# Designing a minibinder for a nucleoside phosphorylase

An exposed β-strand poses a double chemical problem: its backbone needs hydrogen-bond partners, while the greasy side chains around it need shelter from water. Here such a strand lies between helices in a nucleoside phosphorylase from Nonomuraea jabiensis, possibly a single domain of the enzyme.

Target sequence: MDPGGAQLTAKSLIDRLRPDYLLLTGICYGLREGEQQLGDILVCTQLRGIDHKKIVEPTPGTAVEISRGERVAPSVTLLDRCQTARLTKGTPKVHFGPMLSGSVLLNSPTARQELIDAHPDAIGGEMEAVGVYAAAAKKKVDWIVVKSVCDWGMGKNDDWHESASRNAAEFVRDVLLNGGLDQPPLRSA

Starting binder, 63 residues: MSDEPKSILIIFMDAPKKLKVKSKDFSVVQLPGKDEFGNEFFIVALQRKENPEEHEKKVLSKL

The two are predicted to dock like this:
């Protein structure tokens, strides 16, 4: 499958449906094993594209890659709603922080460590959001990325795919119900 | 004014089971799909004060 095709599909949906709010959800990898658990929710506070690089050779034979991907913030309004939803439940835990977005499947301890070294504050990453935010920004749509940790970018298996996907979907439902819909917020008691 | 949204789109690129959401003021349409490359997706579209039958027709006509 071509990851670029998934991004084009999201762009088409935004263009055709023209929403006020866009929430991209699903599964992701986590970068903070000591602080996160599988199934935890990651809310993106800054999206960082990692596919776009420049290769330079300041000294012959010493070519290096420089990251040139965009760094963009999502809707403050939707971030505030996520903070409110986080406070209504104790589990799964909800983490806020920068997230990486790129078209290459991450399943390598070495590649993972390179990303951590380049982005020590990032909390996780995924593969679709870079295409989505560009379309949302062009149409002045409030957007956010909310995903659930299904693996650590290494040693991948599918054990947590369904559970993490469900966790993310249920958190997004709570975000909407607690501040955007006419139904009463979910009660913690 | 922080006006309440009229239209909300949720995109699931991992094709989960339907989201259990109902609203008094929003029409809710939930649709699975595949893109031209075979990637599965699932959307939940909410539209304020929309007749549910009309909302579903509008979403389908735009997909």
């Amino acid at each position: 499958m071509d990851p670029g095709g998934a991004q084009l599909t999201a762009k088409s949906l935004i263009d055709r449906l023209r929403p006020d709010y866009l929430l991209l959800t699903g599964i992701c990898y986590g970068l903070r094993e000591g602080e996160q658990q599988l199934g935890d929710i990651l809310v993106c506070t800054q999206l960082r594209g990692i596919d776009h690089k420049k290769i330079v050779e300041p000294t012959p034979g010493t070519a290096v890659e420089i990251s040139r991907g965009e760094r963009v913030a999502p809707s403050v309004t939707l971030l505030d709603r996520c903070q409110t939803a986080r406070l209504t439940k104790g589990t799964p835990k909800v983490h806020f922080g920068p997230m990486l977005s790129g078209s290459v499947l991450l399943n390598s301890p070495t590649a993972r460590q390179e990303l951590i070294d380049a982005h020590p504050d990032a909390i996780g990453g995924e593969m679709e959001a870079v295409g989505v935010y560009a379309a949302a920004a062009k149409k002045k749509v409030d957007w956010i990325v909310v995903k659930s940790v299904c693996d650590w970018g290494m040693g991948k298996n599918d054990d947590w795919h369904e559970s993490a996907s469900r966790n993310a979907a249920e958190f997004v439902r709570d975000v909407l119900l607690n501040g955007g819909l006419d139904q009463p917020p979910l009660r913690s008691a | 004014m922080s006006d309440e949204p009229k239209s909300i789109l949720i995109i699931f690129m991992d094709a989960p089971k339907k989201l259990k959401v109902k609203s008094k003021d929003f029409s809710v349409v939930q649709l699975p799909g595949k893109d031209e490359f075979g990637n599965e997706f699932f959307i939940v579209a909410l539209q304020r004060k929309e007749n549910p039958e009309e909302h579903e027709k509008k979403v389908l006509s735009k997909l």

The binder's first strand pairs with target Y21 to T25. Each step alters the running best, which is initially this starting binder. All structures are predicted, and every effect comes from comparing computed interfaces rather than from measurement.

## Step 1

Q: Binder F37 rests on target G5, N39 grazes target D2, G5 and A6, and F41 covers target T9 and L13. What follows from F to W at position 37, N to A at position 39 and F to N at position 41?

A: The trio is predicted to destabilize the complex. The binder shifts, W37 and A39 make only glancing contacts, and N41 finds no steady partner. Uncovering target L13 may matter, but the changes cannot be judged separately.

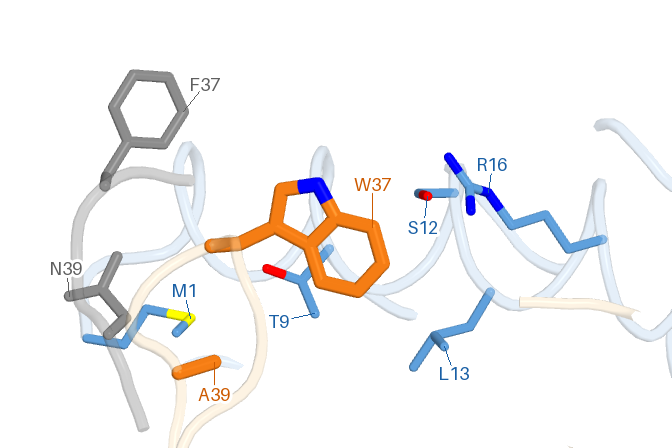
Changes F to W at position 37 and N to A at position 39 near target M1, T9 and L13, with the old binder overlaid on the new pose, old side chains gray, new ones orange and target residues blue. In every panel, a dashed line is a polar contact in that particular model; the text counts only contacts that most of the models share.

## Step 2

Q: Binder S7 hydrogen-bonds with target D20 and Y21. How does S to M at position 7 fare?

A: Destabilization is predicted. M7 keeps those bonds and adds packing on target L17 and P19, while binder S23 loses its bond to target D182. The extra bulk may disturb how the binder sits.

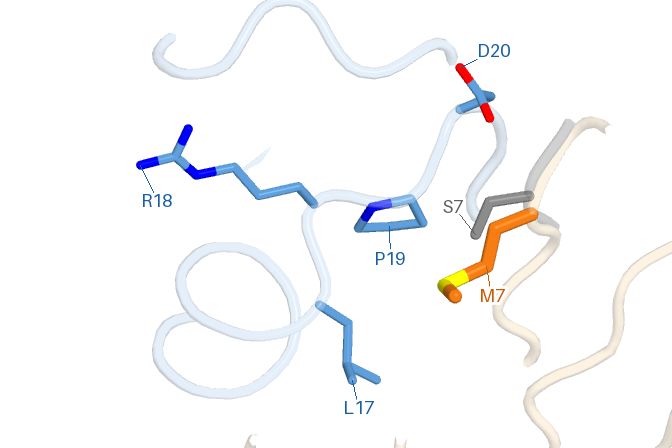
S to M at position 7, beside target L17, P19 and D20.

## Step 3

Q: Binder F26 lies against target L181. What does F to N at position 26 do?

A: It is predicted to destabilize the complex. N26 only brushes target D182, and a small polar amide is probably a poor substitute for a ring against leucine.

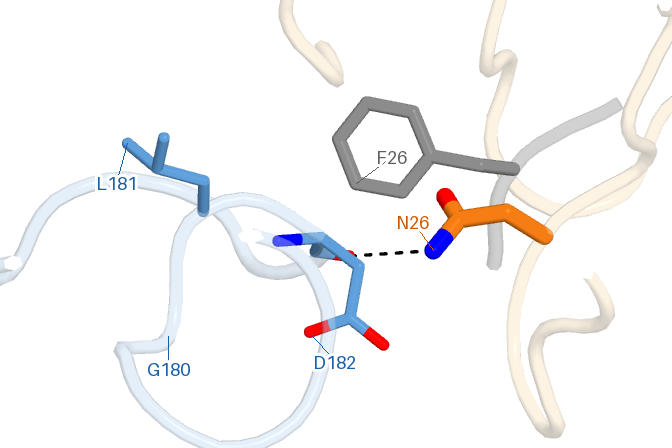
F to N at position 26, beside target L181 and D182.

## Step 4

Q: Binder S23, in a loop, hydrogen-bonds to target D182. What comes of S to G at position 23?

A: The complex is predicted to be greatly destabilized, and the binder can no longer be placed reliably. Glycine removes the hydroxyl and may loosen the loop, though no dependable structure confirms either as the cause.

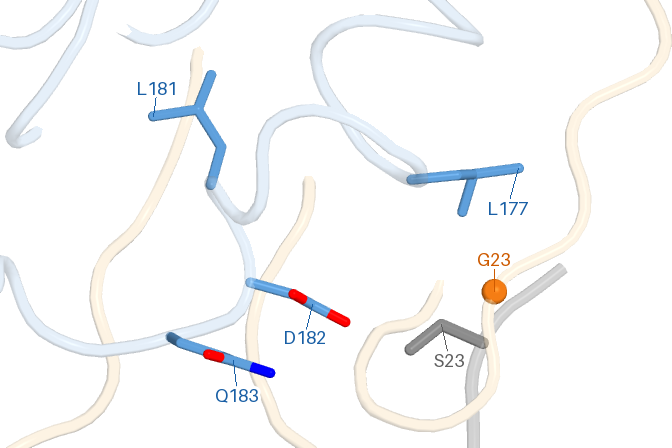
S to G at position 23, near target L177, L181 and D182.

## Step 5

Q: Binder L9 nestles among target L13, L17, P19 and L22, M13 touches target A6 and E128, and D14 meets target I27. What happens with L to F at position 9, M to V at position 13 and D to E at position 14?

A: Together they are predicted to destabilize the complex severely, leaving no trustworthy binding arrangement. Phenylalanine might crowd the space that leucine fills, but any of the three could be responsible.

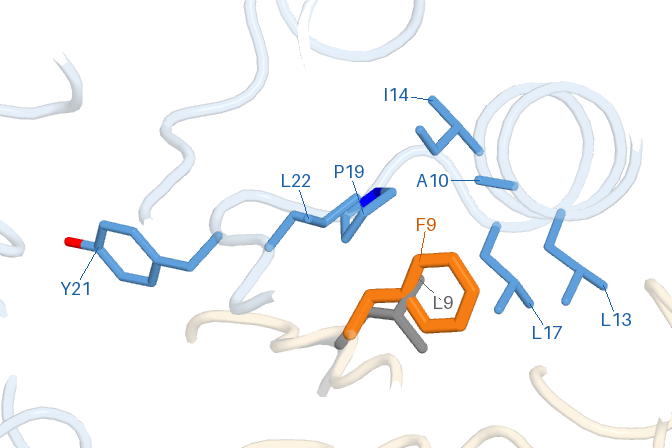
L to F at position 9, among target L13, L17, P19 and L22.

## Step 6

Q: Binder F37 sits in a loop against target G5. What about F to N at position 37, on its own?

A: Predicted stability is essentially unchanged, and the running best stays. N37 merely skims target Q7, while binder E36 picks up packing on that residue. The ring seems dispensable.

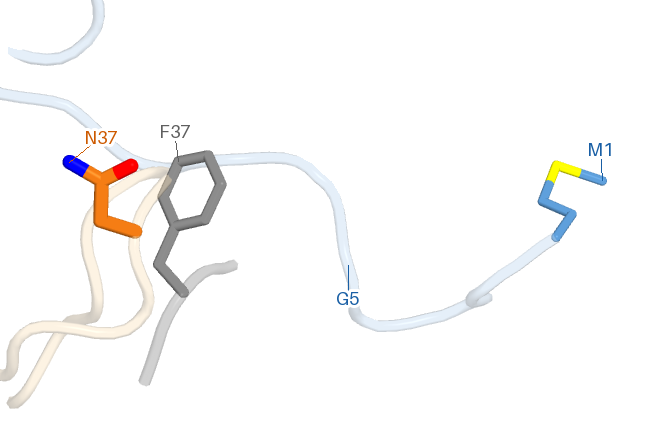
F to N at position 37, near target M1 and G5.

## Step 7

Q: Binder S7 pairs with the backbone of target D20 and Y21. What is the effect of S to T at position 7?

A: This change is predicted to destabilize the complex. As with methionine, the pairing survives, contact with target P19 appears, and binder S23 lets go of target D182. Even one added methyl group may be awkward here.

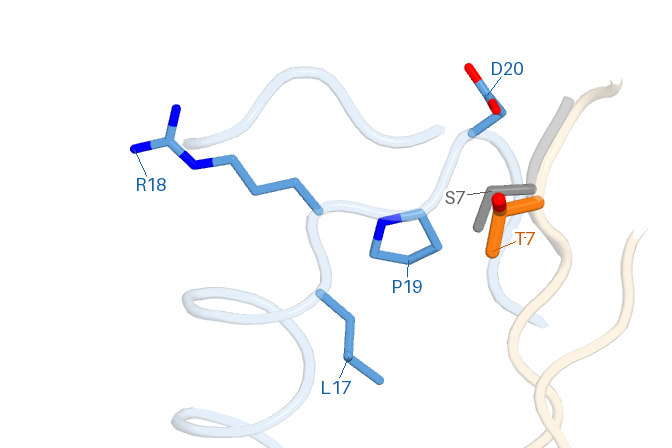
S to T at position 7, beside target L17, P19 and D20.

## Step 8

Q: Binder F41 spans target T9 and L13. How does the complex respond to F to L at position 41?

A: A large destabilization is predicted. L41 reaches T9 but not L13, a contact also lost with asparagine in step 1. Being hydrophobic is apparently not enough without the ring's reach.

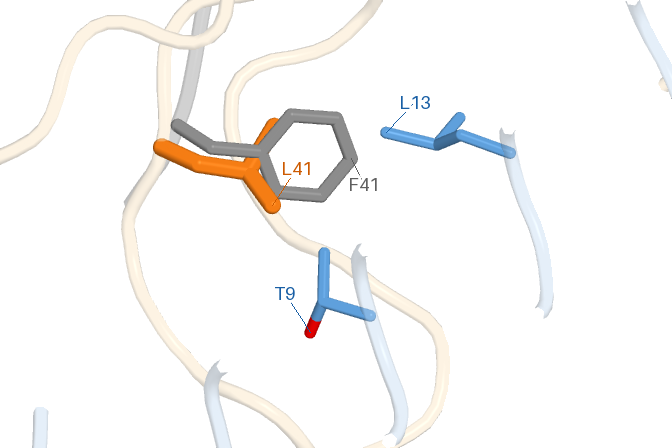
F to L at position 41, facing target T9 and L13.

## Step 9

Q: Binder L46, on the third strand, contacts target L181. Where does L to Y at position 46 lead?

A: It is predicted to destabilize the complex. Y46 settles against target L176 instead and the binder moves, suggesting that the larger side chain does not fit the original arrangement.

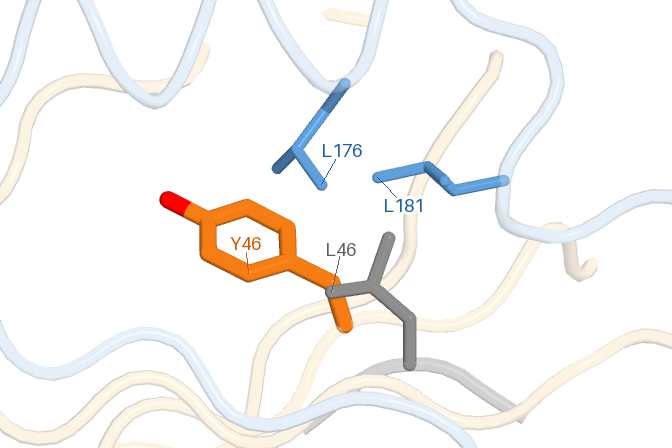
L to Y at position 46, near target L176 and L181.

## Step 10

Q: Binder F12, on the pairing strand, leans on target T25 and A169. What results from F to R at position 12?

A: The change is predicted to stabilize the complex and enters the running best. R12 still lies against T25. Arginine's long stem can pack while its charged tip stays hydrated, which may suit this partly polar spot, but the contacts do not clearly explain the gain.

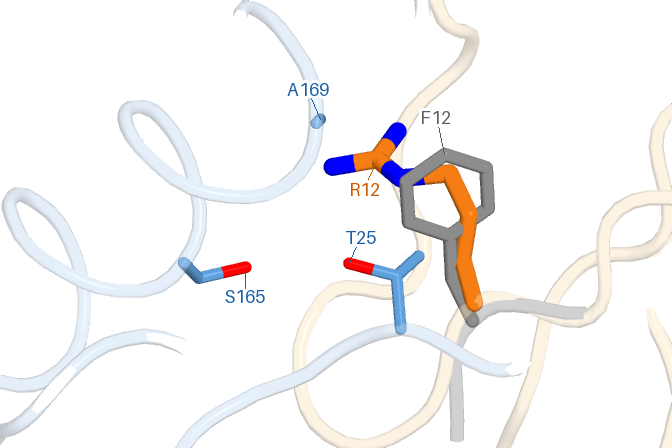
F to R at position 12, near target T25, S165 and A169.

## Step 11

Q: Binder D35, on the second strand, now lightly touches target Q7, L8 and T9. What does D to L at position 35 bring?

A: The prediction is a destabilized complex. L35 packs against L8 and T9 and forms a backbone hydrogen bond with Q7, but the binder shifts and its I43 leaves target L13. The local gain may cost a better fit elsewhere.

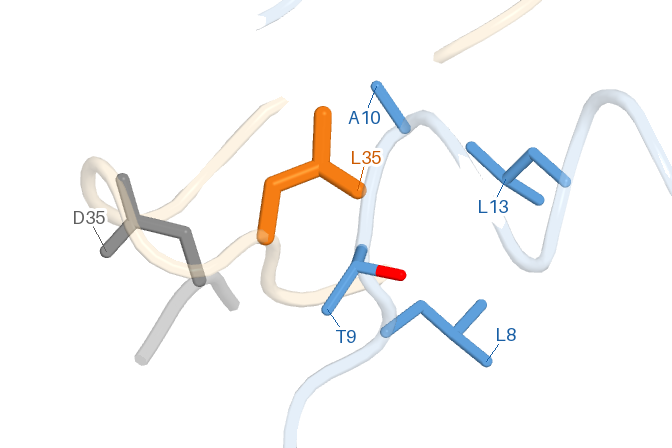
D to L at position 35, beside target L8, T9 and L13.

## Step 12

Q: Binder G33, on the same strand, scarcely contacts target L8. How does G to L at position 33 turn out?

A: Stabilization is predicted, so L33 joins R12 in the running best. It reaches target L13 with no other contacts lost, probably filling space that glycine leaves empty.

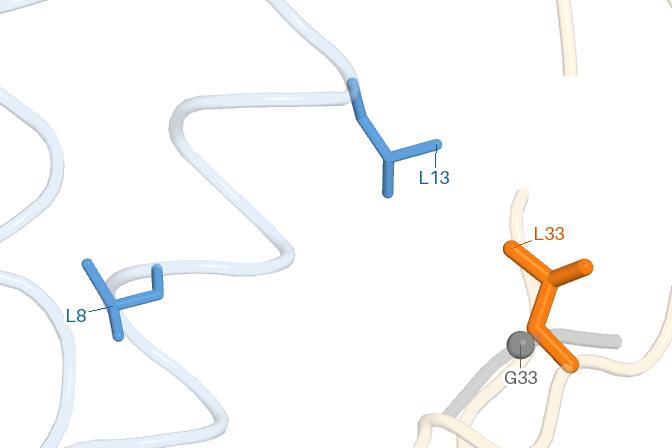
G to L at position 33, facing target L8 and L13.

## Step 13

Q: Binder D14 lies near another negative charge, target E128. What follows from D to P at position 14?

A: The change is predicted to destabilize the complex strongly. P14 removes the like-charge pairing and touches target I27, but binder I11 loses target L13 and binder R12 loses packing on target A169. Proline's rigid backbone may distort the end of the pairing strand.

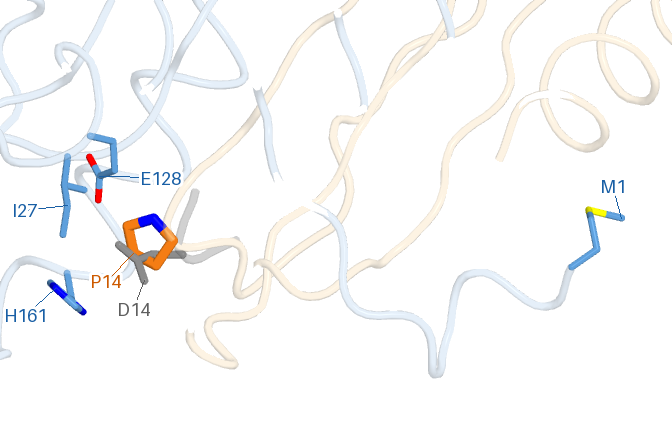
D to P at position 14, near target I27, E128 and H161.

## Step 14

Q: Binder E4 grazes target L181, K6 forms a backbone hydrogen bond with target D20, and L19 rests on target A169 and E170. What comes of E to L at position 4, K to D at position 6 and L to V at position 19?

A: The set is predicted to stabilize the complex, and all three are carried forward. L4 packs against target R81 and L176, D6 keeps the bond to D20, and V19 contacts target R166 and A169. Binder R12 also gains a hydrogen bond to target S165. The new packing plausibly helps, though no single change can be credited.

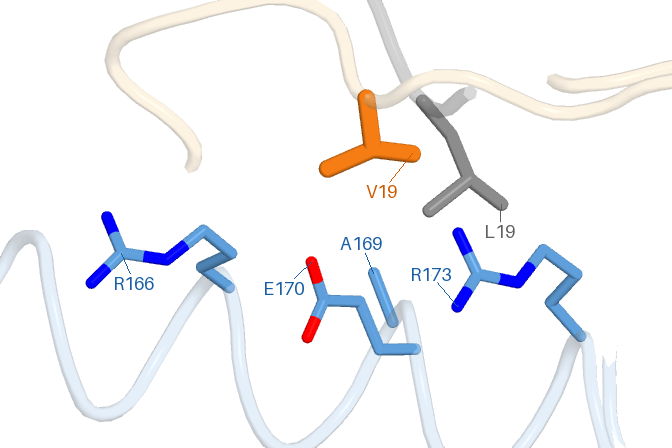
L to V at position 19, beside target R166, A169 and E170.

## Step 15

Q: Binder M13 now packs against target L24 and E128 and pairs with the backbone of target T25. What does M to Q at position 13 do?

A: The complex is predicted to be destabilized. Q13 keeps the same partners, but binder I11 loses a hydrogen bond to target T25, as does binder R12 to target S165. A polar amide probably suits L24 less well than methionine does.

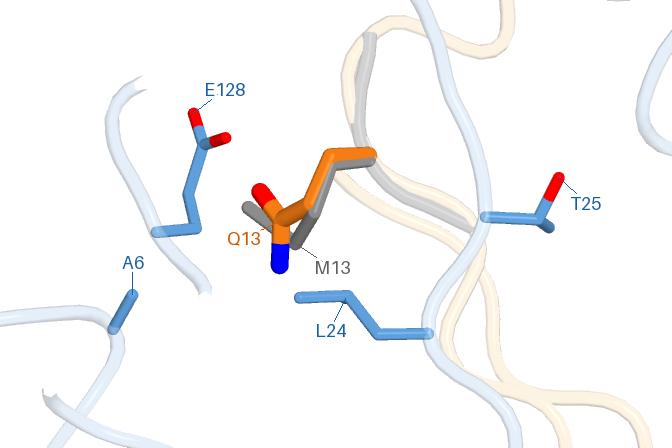
M to Q at position 13, among target L24, T25 and E128.

## Step 16

Q: Binder K22, in a loop, makes faint contact with target L177. What happens with K to F at position 22?

A: Severe destabilization is predicted, with no reliable placement of the binder. The faint original contact does not explain so large an effect.

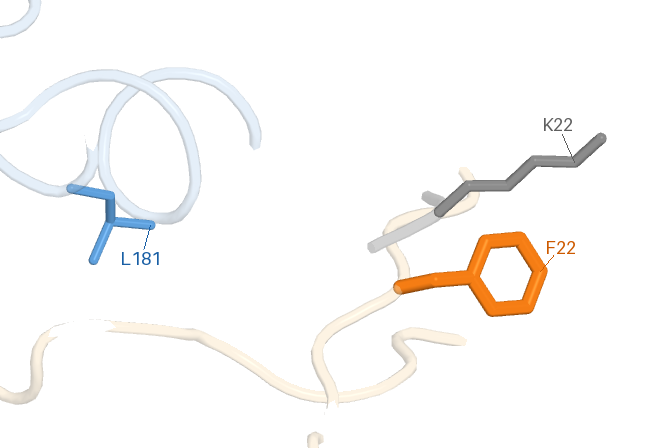
K to F at position 22, near target L181.

## What this target wants

The best design overall comes from step 14 and carries L4, D6, R12, V19 and L33. Its interface is modelled with confidence, and its complex is predicted to be far more stable than the starting one.

Final binder: MSDLPDSILIIRMDAPKKVKVKSKDFSVVQLPLKDEFGNEFFIVALQRKENPEEHEKKVLSKL

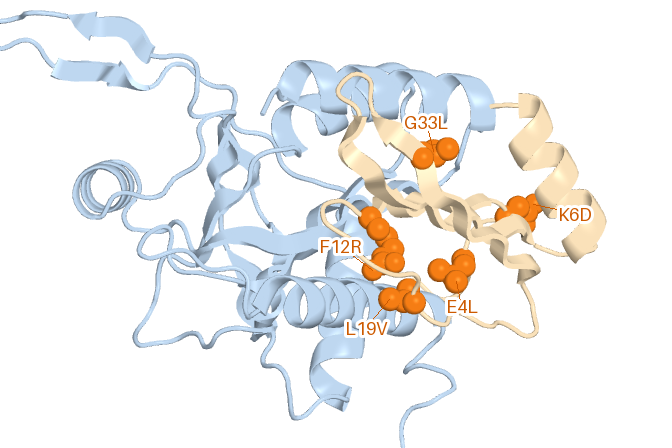
The whole final complex, with the target pale blue, the binder pale orange and side chains that differ from the start as orange spheres.

The predictions favor a strand whose backbone, from binder S7 to M13, pairs with target D20 to T25. Its hydrophobic residues cover both flanks: binder I8 and I10 toward target L176, and binder L9 and I11 toward target L22. Target L13 favors close nonpolar cover, notably from the ring of binder F41 and from binder L33.

Elsewhere on the binder, the predictions favor a small serine at 7, arginine at 12, methionine at 13 and phenylalanine at 26. L4, D6 and V19 are supported only as a group, while position 37 tolerates asparagine.

They disfavor proline at 14, phenylalanine at 22, glycine at 23 and leucine at 41. They also weigh against leucine at 35 and tyrosine at 46, where new packing comes with a displaced binder.